Side-chain replacements in a minibinder against a DUF7673 domain-containing protein

The starting design is a 66-residue helical minibinder that lies against a helical surface of a DUF7673 domain-containing protein from Comamonadaceae. All structures are models, and the effects on binding are computed estimates that no experiment has tested.

Target sequence: MQIAPANVGLKWQASASSRETRERRHRARLAQIQSTQVVCGRGDRARVDTEATLIERACLLADELAAHAATERGLEALSALLRRVEEDPSPRTRDIRVFIEAVWECKPLPLAALRTPCEPAQADMLAVLDAWRHSRCVLAEQVEGGLARVARAVERRR

Starting binder sequence: MEKIEEEILEFAEEWIEIEDPEEMKRELKEFIKKIMKKTSKEDYDYVFNLFIISFIYVSEQKRKKQ

Modelled complex:
């Protein structure tokens, strides 16, 4: 993927390249749902249960669509939180930085930090947590600007 | 089979807007059971492929409208 980003237009290319990779994996997971089967019986009398198979595939489809959507919303929300920190590096955004660090490094998060920021930032935090629990990608690596941007926001040098 | 294709697409367009994940699963299960009653067993794989294609399509259309 190092081929895609090169210059000032990199925001589109880098974001599109990362998004293209996530979309490709999403479509691969959707395609693999077709190979899922529910089997009933034991040993050499095992049979594919067609009705249960279609129901299970439907559940997997719903799960994958929800997880992918939540992941994409969470990445946008994380970028918005990073922007708040970048635009106001004062102590007023300390709780946002604490949140970002906790999500990136799995550190303890005081629940009060979810209430201190303004309501739009709180909504973004919830969207990030929703994406985080699905574990489809490392959010700090996939967000626009990647690890370098996240490290600057939490005062890390990586 | 053309009517089933249209029915699946109509469902997908409405279903993608559901916000509650448990409602999403319930509605999808119920819809699939209804379609299975209209479809012979030999067409089940084809029908499910239509689900996948339709849901990918509506997801892409929604993303483009951002």
């Amino acid at each position: 993927m190092q081929i895609a980003p090169a210059n000032v237009g990199l925001k589109w290319q880098a974001s599109a390249s990362s998004r293209e990779t996530r979309e490709r994996r999403h479509r691969a997971r959707l395609a693999q749902i077709q190979s899922t089967q529910v089997v009933c019986g034991r040993g050499d009398r095992a049979r594919v249960d067609t009705e249960a198979t279609l129901i299970e595939r439907a559940c997997l489809l719903a799960d994958e669509l929800a997880a992918h959507a939540a992941t994409e919303r969470g990445l946008e929300a994380l970028s918005a939180l990073l922007r708040r920190v970048e635009e106001d590096p004062s102590p007023r955004t300390r709780d946002i930085r604490v949140f970002i660090e906790a999500v990136w490094e799995c550190k303890p998060l005081p629940l009060a930090a979810l209430r201190t920021p303004c309501e739009p930032a709180q909504a973004d935090m919830l969207a990030v947590l929703d994406a985080w629990r699905h574990s489809r990608c490392v959010l700090a690596e996939q967000v626009e600007g990647g690890l370098a941007r996240v490290a600057r926001a939490v005062e890390r040098r990586r | 089979m053309e009517k089933i294709e249209e029915e699946i697409l109509e469902f997908a367009e409405e279903w993608i807007e559901i916000e509650d994940p448990e409602e999403m699963k319930r509605e999808l299960k119920e819809f699939i059971k209804k379609i299975m009653k209209k479809t012979s067993k030999e067409d089940y794989d084809y029908v499910f492929n239509l689900f996948i294609i339709s849901f990918i399509y509506v997801s892409e259309q929604k993303r483009k409208k951002q």

Binder helix 2 runs along target E51 to D63, and helix 1 adds W15 beside target A62 and L65. Helix 3 stretches from target T50 and Q34 to R27 and R19. Salt bridges join binder K25, D45 and E60 to target D63, R57 and R27, respectively. All replacements are in the binder. Each mutant is built on and compared with the reference, the best design up to that point.

Mutant 1. I52Y changes a helix 3 residue that only grazes target L30 and Q34. In summary, the predicted change is neutral. The tyrosine lies against target L30 and L61 and hydrogen-bonds to the L30 backbone. These gains may be offset by losses elsewhere, including the salt bridge from binder D45 to target R57. The reference is unchanged.

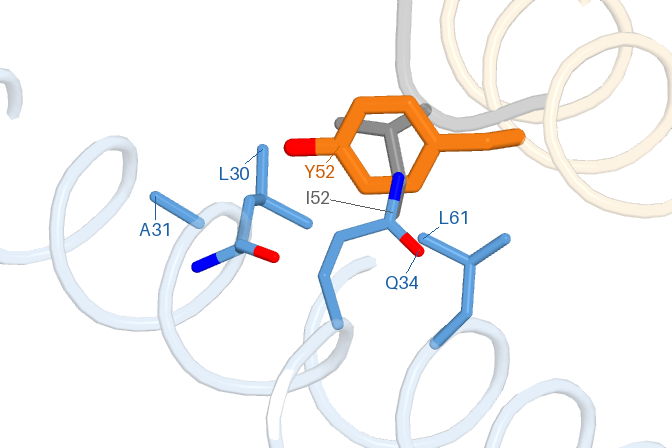
I52Y near target L30, Q34 and L61, with the old side chain gray, the new one orange and target residues blue. Throughout, dashed lines are the polar contacts of just the one model drawn; some don't hold up in repeat predictions, and the text doesn't count them.

Mutant 2. F51L and R63K both fall in helix 3, where F51 brushes target L61 and R63 sits near the like-charged target R19. With this pair, predicted binding comes out about equal to that of the reference. The leucine rests against target L61, and the lysine forms a salt bridge with target E23. The lysine is still close to target R19, however, so repulsion may limit the benefit. Neither replacement is kept.

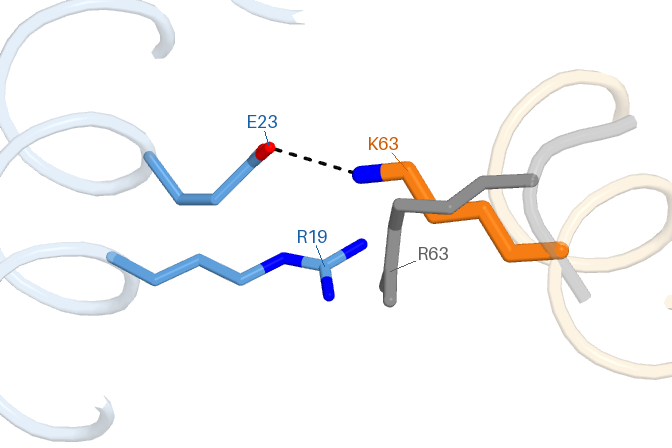
R63K beside target R19 and E23.

Mutant 3. F48L accompanies R63Q. In the reference, F48 nestles among target I33, Q34, L54, R57 and A58, while R63 lies near target R19. Should the binder carry both, its affinity is expected to fall. The model cannot place this binder reliably, so no new contacts can be described. Losing the broad ring at position 48 is a plausible cause, but the replacements are not separated, and both are discarded.

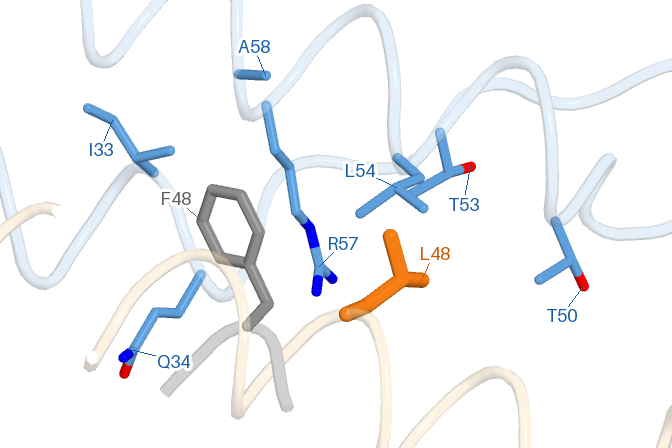
F48L with target I33, Q34, L54, R57 and A58.

Mutant 4. N49Y and F55L alter helix 3, where N49 hydrogen-bonds to target Q34 and F55 covers target L61 and L65. The pair amounts to a neutral change in the prediction. The tyrosine finds no lasting partner, and the leucine keeps target L61 but loses L65. The binder also shifts, bringing its S59 against target L65 and breaking the salt bridge from its K25 to target D63. New contacts in this pose may compensate for those lost. The reference stands.

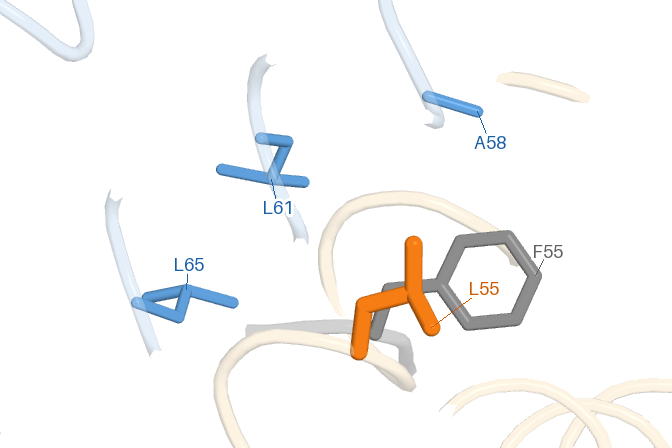
F55L near target A58, L61 and L65, with the old binder superposed on the new pose.

Mutant 5. S59Q lengthens a helix 3 residue that makes only marginal contact with target L65. With S59Q, modelled binding comes out stronger than for the reference. The glutamine hydrogen-bonds to target H26, and binder I32 gains contact with target L54. The longer side chain probably carries its polar group across a gap that serine cannot span. This mutant becomes the reference.

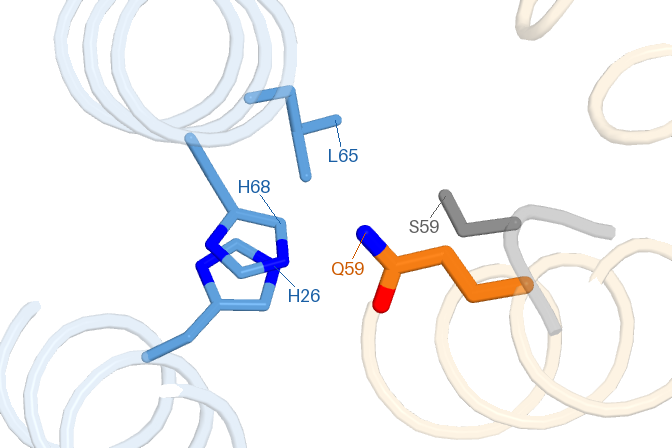
S59Q among target H26, L65 and H68.

Mutant 6. K25R in helix 2 is combined with F48Y in helix 3. K25 pairs with target D63, and F48 now touches target I33, Q34 and R57. Affinity is predicted to fall if the binder carries both. The arginine keeps the salt bridge and adds target A62, while the tyrosine exchanges target Q34 for L54 and L61. Binder K29 and K33 both leave target I55, which may reflect a poorer seating of helix 2. Neither replacement can be singled out, and both are dropped.

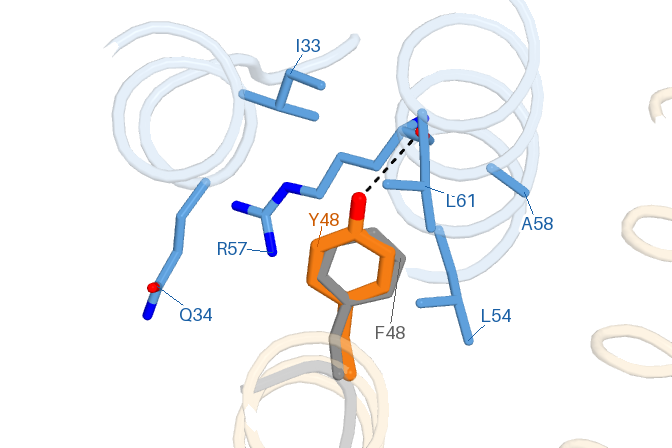
F48Y among target I33, Q34, L54, R57 and L61.

Mutant 7. Q59M puts a nonpolar side chain of similar length in place of the glutamine bonded to target H26. The computed result is a setback. Methionine settles against target L65, and the hydrogen bond is gone. Length alone therefore seems insufficient here, and the polar amide appears to be worth more than the added hydrophobic contact. Q59 stays.

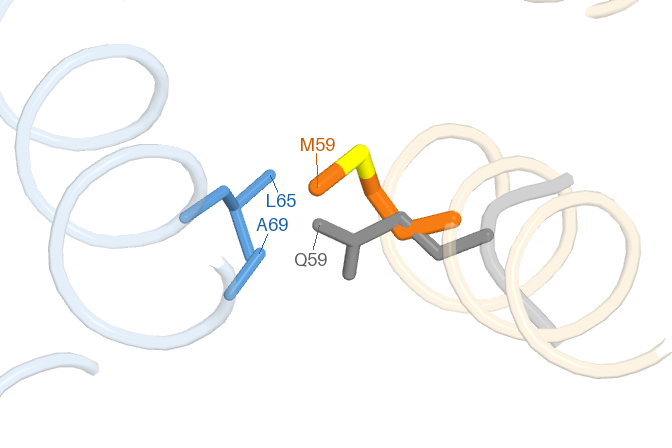
Q59M near target L65 and A69, with the old binder superposed on the new pose.

Mutant 8. F48Q exchanges the ring touching target I33, Q34 and R57 for a flexible polar side chain. With F48Q, predicted binding is weaker than for the reference. The glutamine stays beside target Q34 and hydrogen-bonds to target R57, but it loses I33, and binder D45 no longer pairs with target R57. The new hydrogen bond apparently cannot make up for the lost ring surface and salt bridge. F48 is retained.

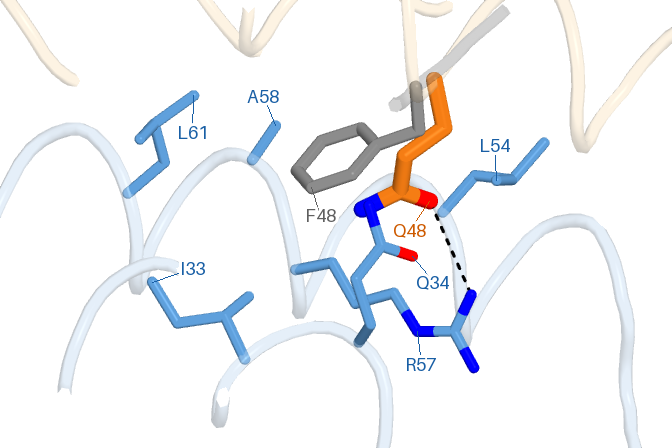
F48Q among target I33, Q34, R57 and L61.

Mutant 9. F55Y adds a hydroxyl to the helix 3 ring that rests on target L65. Should the binder carry it, affinity is expected to hold steady. The tyrosine keeps target L65, reaches L30 and hydrogen-bonds to H26, while binder Q59 loses its own bond to that histidine. One hydrogen bond seems simply to substitute for another. The reference is unchanged.

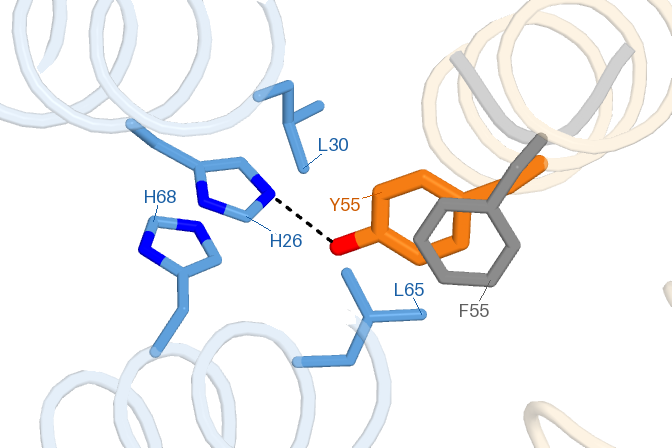
F55Y among target H26, L30, L65 and H68.

Mutant 10. I52Y and F55Y are made together, at residues that currently touch target L61 and L65, respectively. In summary, the prediction is a large setback. No dependable bound arrangement emerges. Each tyrosine is tolerated alone, although I52Y was tried only before S59Q. The two sit about a helical turn apart and each reaches target L30 in its single mutant, so they may compete for the same space. The pair is discarded.

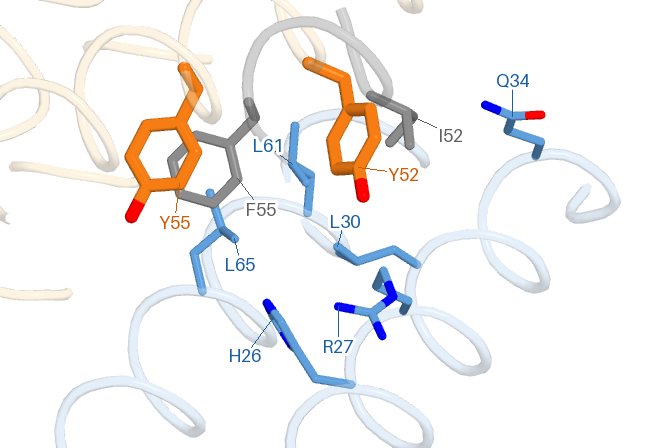
I52Y and F55Y with target H26, L30, Q34, L61 and L65.

Mutant 11. L28Y enlarges a helix 2 leucine lying against target A58 and L61. With L28Y, binding is computed to be weaker than for the reference. The tyrosine keeps only target A58, and binder K33 loses target I55. The helices probably approach too closely over this small alanine to accommodate a rigid ring well. L28 stays.

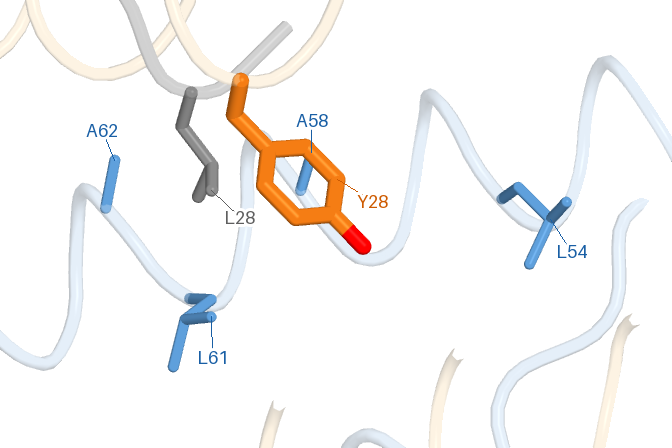
L28Y near target L54, A58, L61 and A62.

Mutant 12. Q59G removes the side chain that bonds to target H26. A binder carrying it is predicted to lose affinity. Glycine makes no persistent contact, and binder I32, M36 and R63 lose target L54, E51 and R19, respectively. As with methionine, the missing hydrogen bond is the likeliest cause, and glycine may also loosen the helix. Q59 is kept.

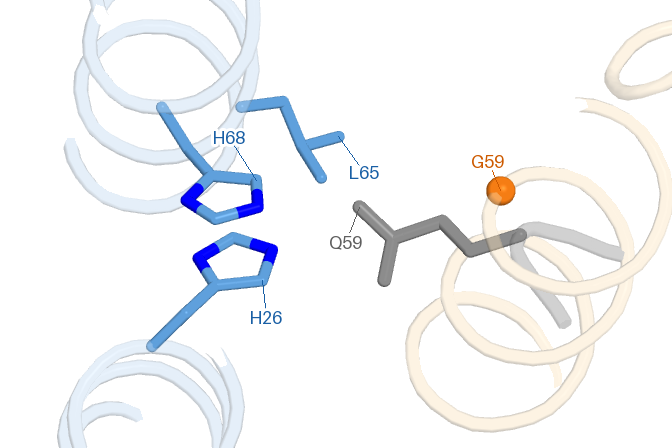
Q59G near target H26, L65 and H68.

Mutant 13. I52N makes the residue against target L61 polar. The modelled outcome is a setback. Asparagine only skims target L30, Q34 and L61, and the salt bridge from binder E60 to target R27 disappears. Since isoleucine and a lone tyrosine are both accepted here, the site between the target leucines seems to need more nonpolar surface than asparagine offers. I52 is retained.

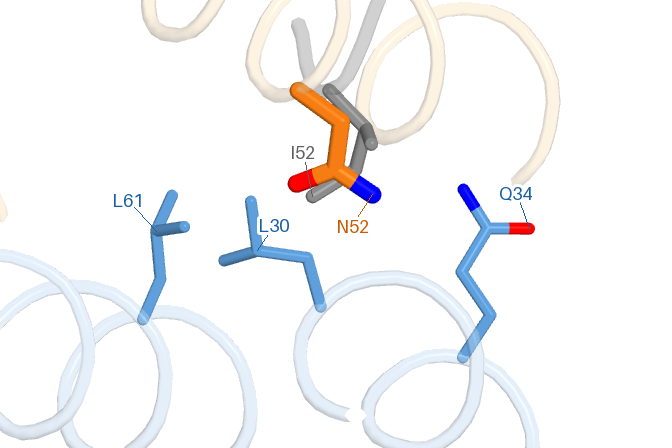
I52N among target L30, Q34 and L61.

Mutant 14. W15Y in helix 1 is paired with N49G in helix 3. W15 touches target A62 and L65, while N49 now only grazes target Q34. With this pair, predicted binding comes out far stronger than for the reference. The tyrosine keeps target L65, and the glycine remains marginal to Q34. Binder L28 gains target A62, K25 gains target C59, and D45 forms a backbone hydrogen bond with target Q34, although a few other contacts lapse. Smaller residues may let the binder settle more closely, but the contributions of the two replacements cannot be separated. This mutant becomes the reference.

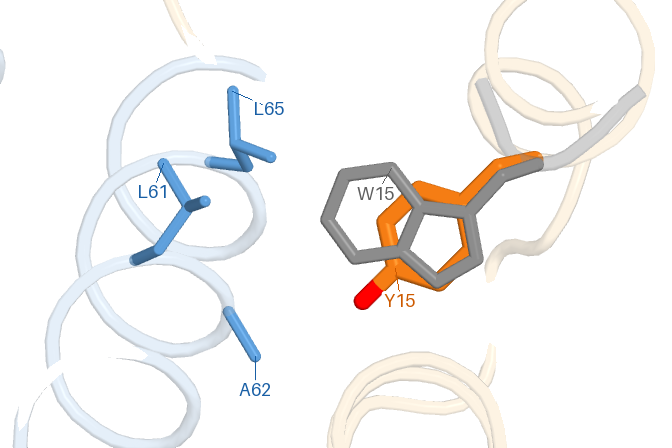
W15Y near target L61, A62 and L65.

Mutant 15. K33R in helix 2 accompanies R63M in helix 3. K33 rests on target I55, and R63 now lies near the like-charged target R27. Should the binder carry both, its predicted affinity holds steady. The arginine keeps target I55, and the methionine lies along target R19 and E23. Removing the like charge brings no net gain, perhaps because this end of the helix is exposed to solvent. Neither replacement is adopted.

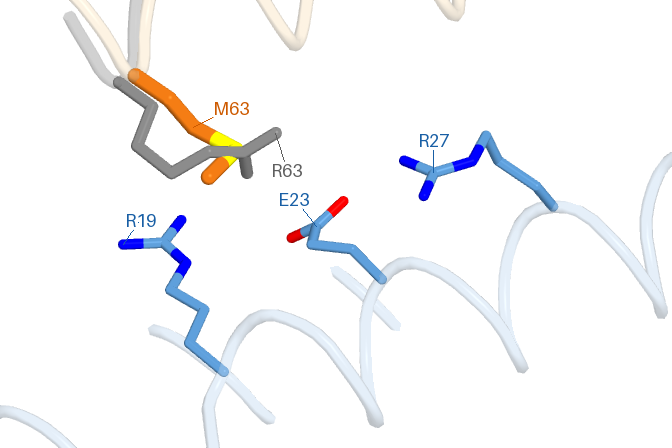
R63M near target R19, E23 and R27.

Mutant 16. K29V and I32V shorten helix 2 residues that touch target C59 and A58, respectively. Together they make a neutral change in the model. Both valines contact target A58, binder K25 and F48 gain contacts, and binder M24 loses target L65. This stretch appears to accept smaller nonpolar side chains by redistributing its contacts. The reference stands.

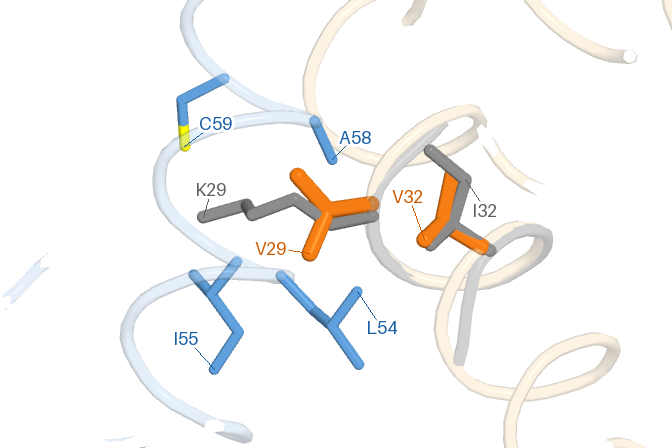
K29V and I32V near target L54, I55, A58 and C59.

Mutant 17. K33R is made alone, at the lysine resting on target I55. With K33R, computed binding is about equal to that of the reference. Arginine makes the same contact and adds none. Either residue can presumably lay its hydrocarbon stem against the isoleucine and leave its charge in water. K33 stays.

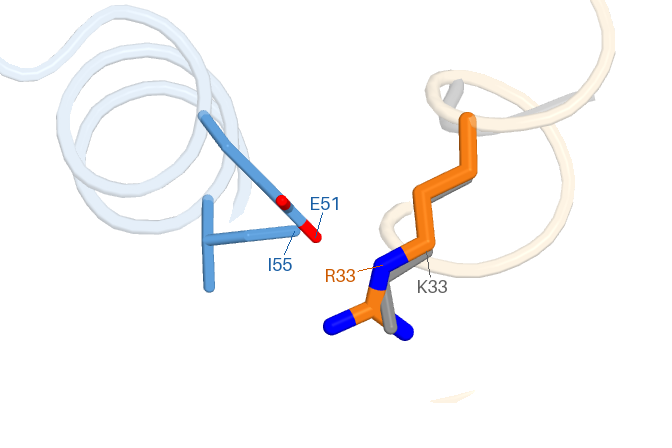
K33R near target E51 and I55.

Mutant 18. Y15H and L28Q make helices 1 and 2 more polar. Y15 touches target L65, and L28 covers target A58, L61 and A62. With both in place, affinity is expected to fall. The histidine has no stable partner, the glutamine loses target A58, and binder M24 moves off target L65 and A66. Poorer coverage of this hydrophobic strip is the likely reason, though either replacement could be responsible. Both are dropped.

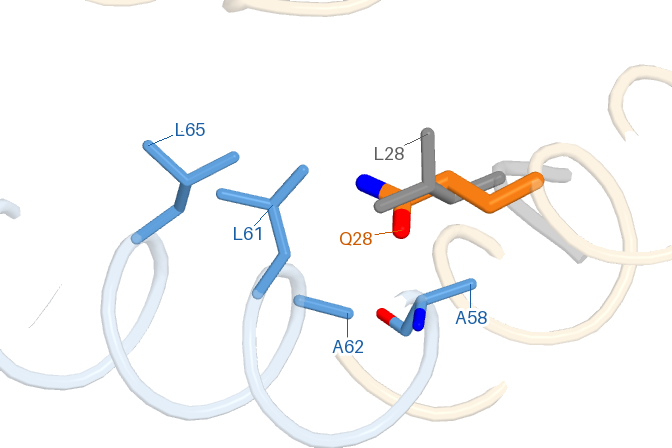
L28Q among target A58, L61, A62 and L65.

Mutant 19. F55L is made alone, replacing the ring that spans target L61 and L65. In summary, it is a predicted setback. Leucine reaches only target L61, and binder K25, I32 and F48 lose target C59, A58 and Q34, respectively. The shorter side chain probably leaves target L65 less well covered. In mutant 4, which has a different background and includes N49Y, a shifted pose may have masked the same loss. F55 is retained.

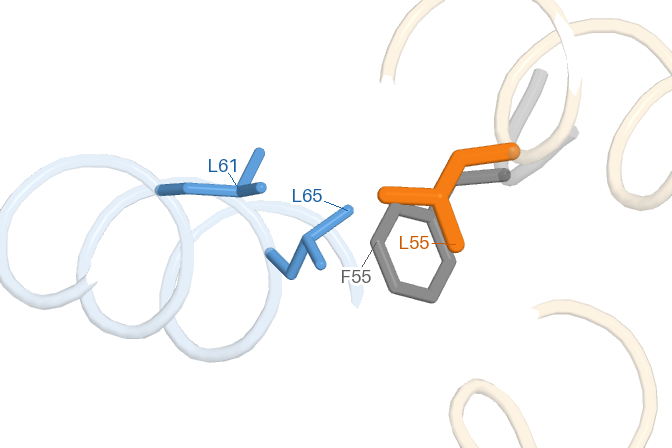
F55L beside target L61 and L65.

The best design is mutant 14, which carries W15Y, N49G and S59Q. It is predicted to bind far better than the starting design, and its interface is modelled with confidence.

Final binder sequence: MEKIEEEILEFAEEYIEIEDPEEMKRELKEFIKKIMKKTSKEDYDYVFGLFIISFIYVQEQKRKKQ

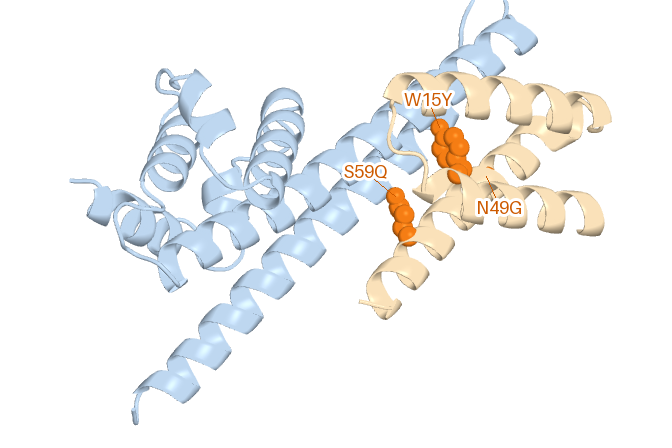
The final complex, with the target pale blue, the binder pale orange and side chains that differ from the start as orange spheres.

The predictions favor nonpolar coverage of the target strip formed by A58, L61, A62 and L65, supplied by binder Y15, M24, L28 and F55. Leucine suits position 28, and an aromatic ring suits position 55. On helix 3, they also favor phenylalanine at 48 against target I33, Q34 and R57, a hydrophobic residue at 52 near target L30, and glutamine at 59 to hydrogen-bond with target H26. Tyrosine at 15 and glycine at 49 are supported as a pair. The best design retains salt bridges from binder K25, D45 and E60 to target D63, R57 and R27, while binder positions 29, 32, 33 and 63 tolerate some variation. The models disfavor small or medium polar side chains at the hydrophobic positions, a bulky ring at 28, loss of the amide at 59, and tyrosines at 52 and 55 together.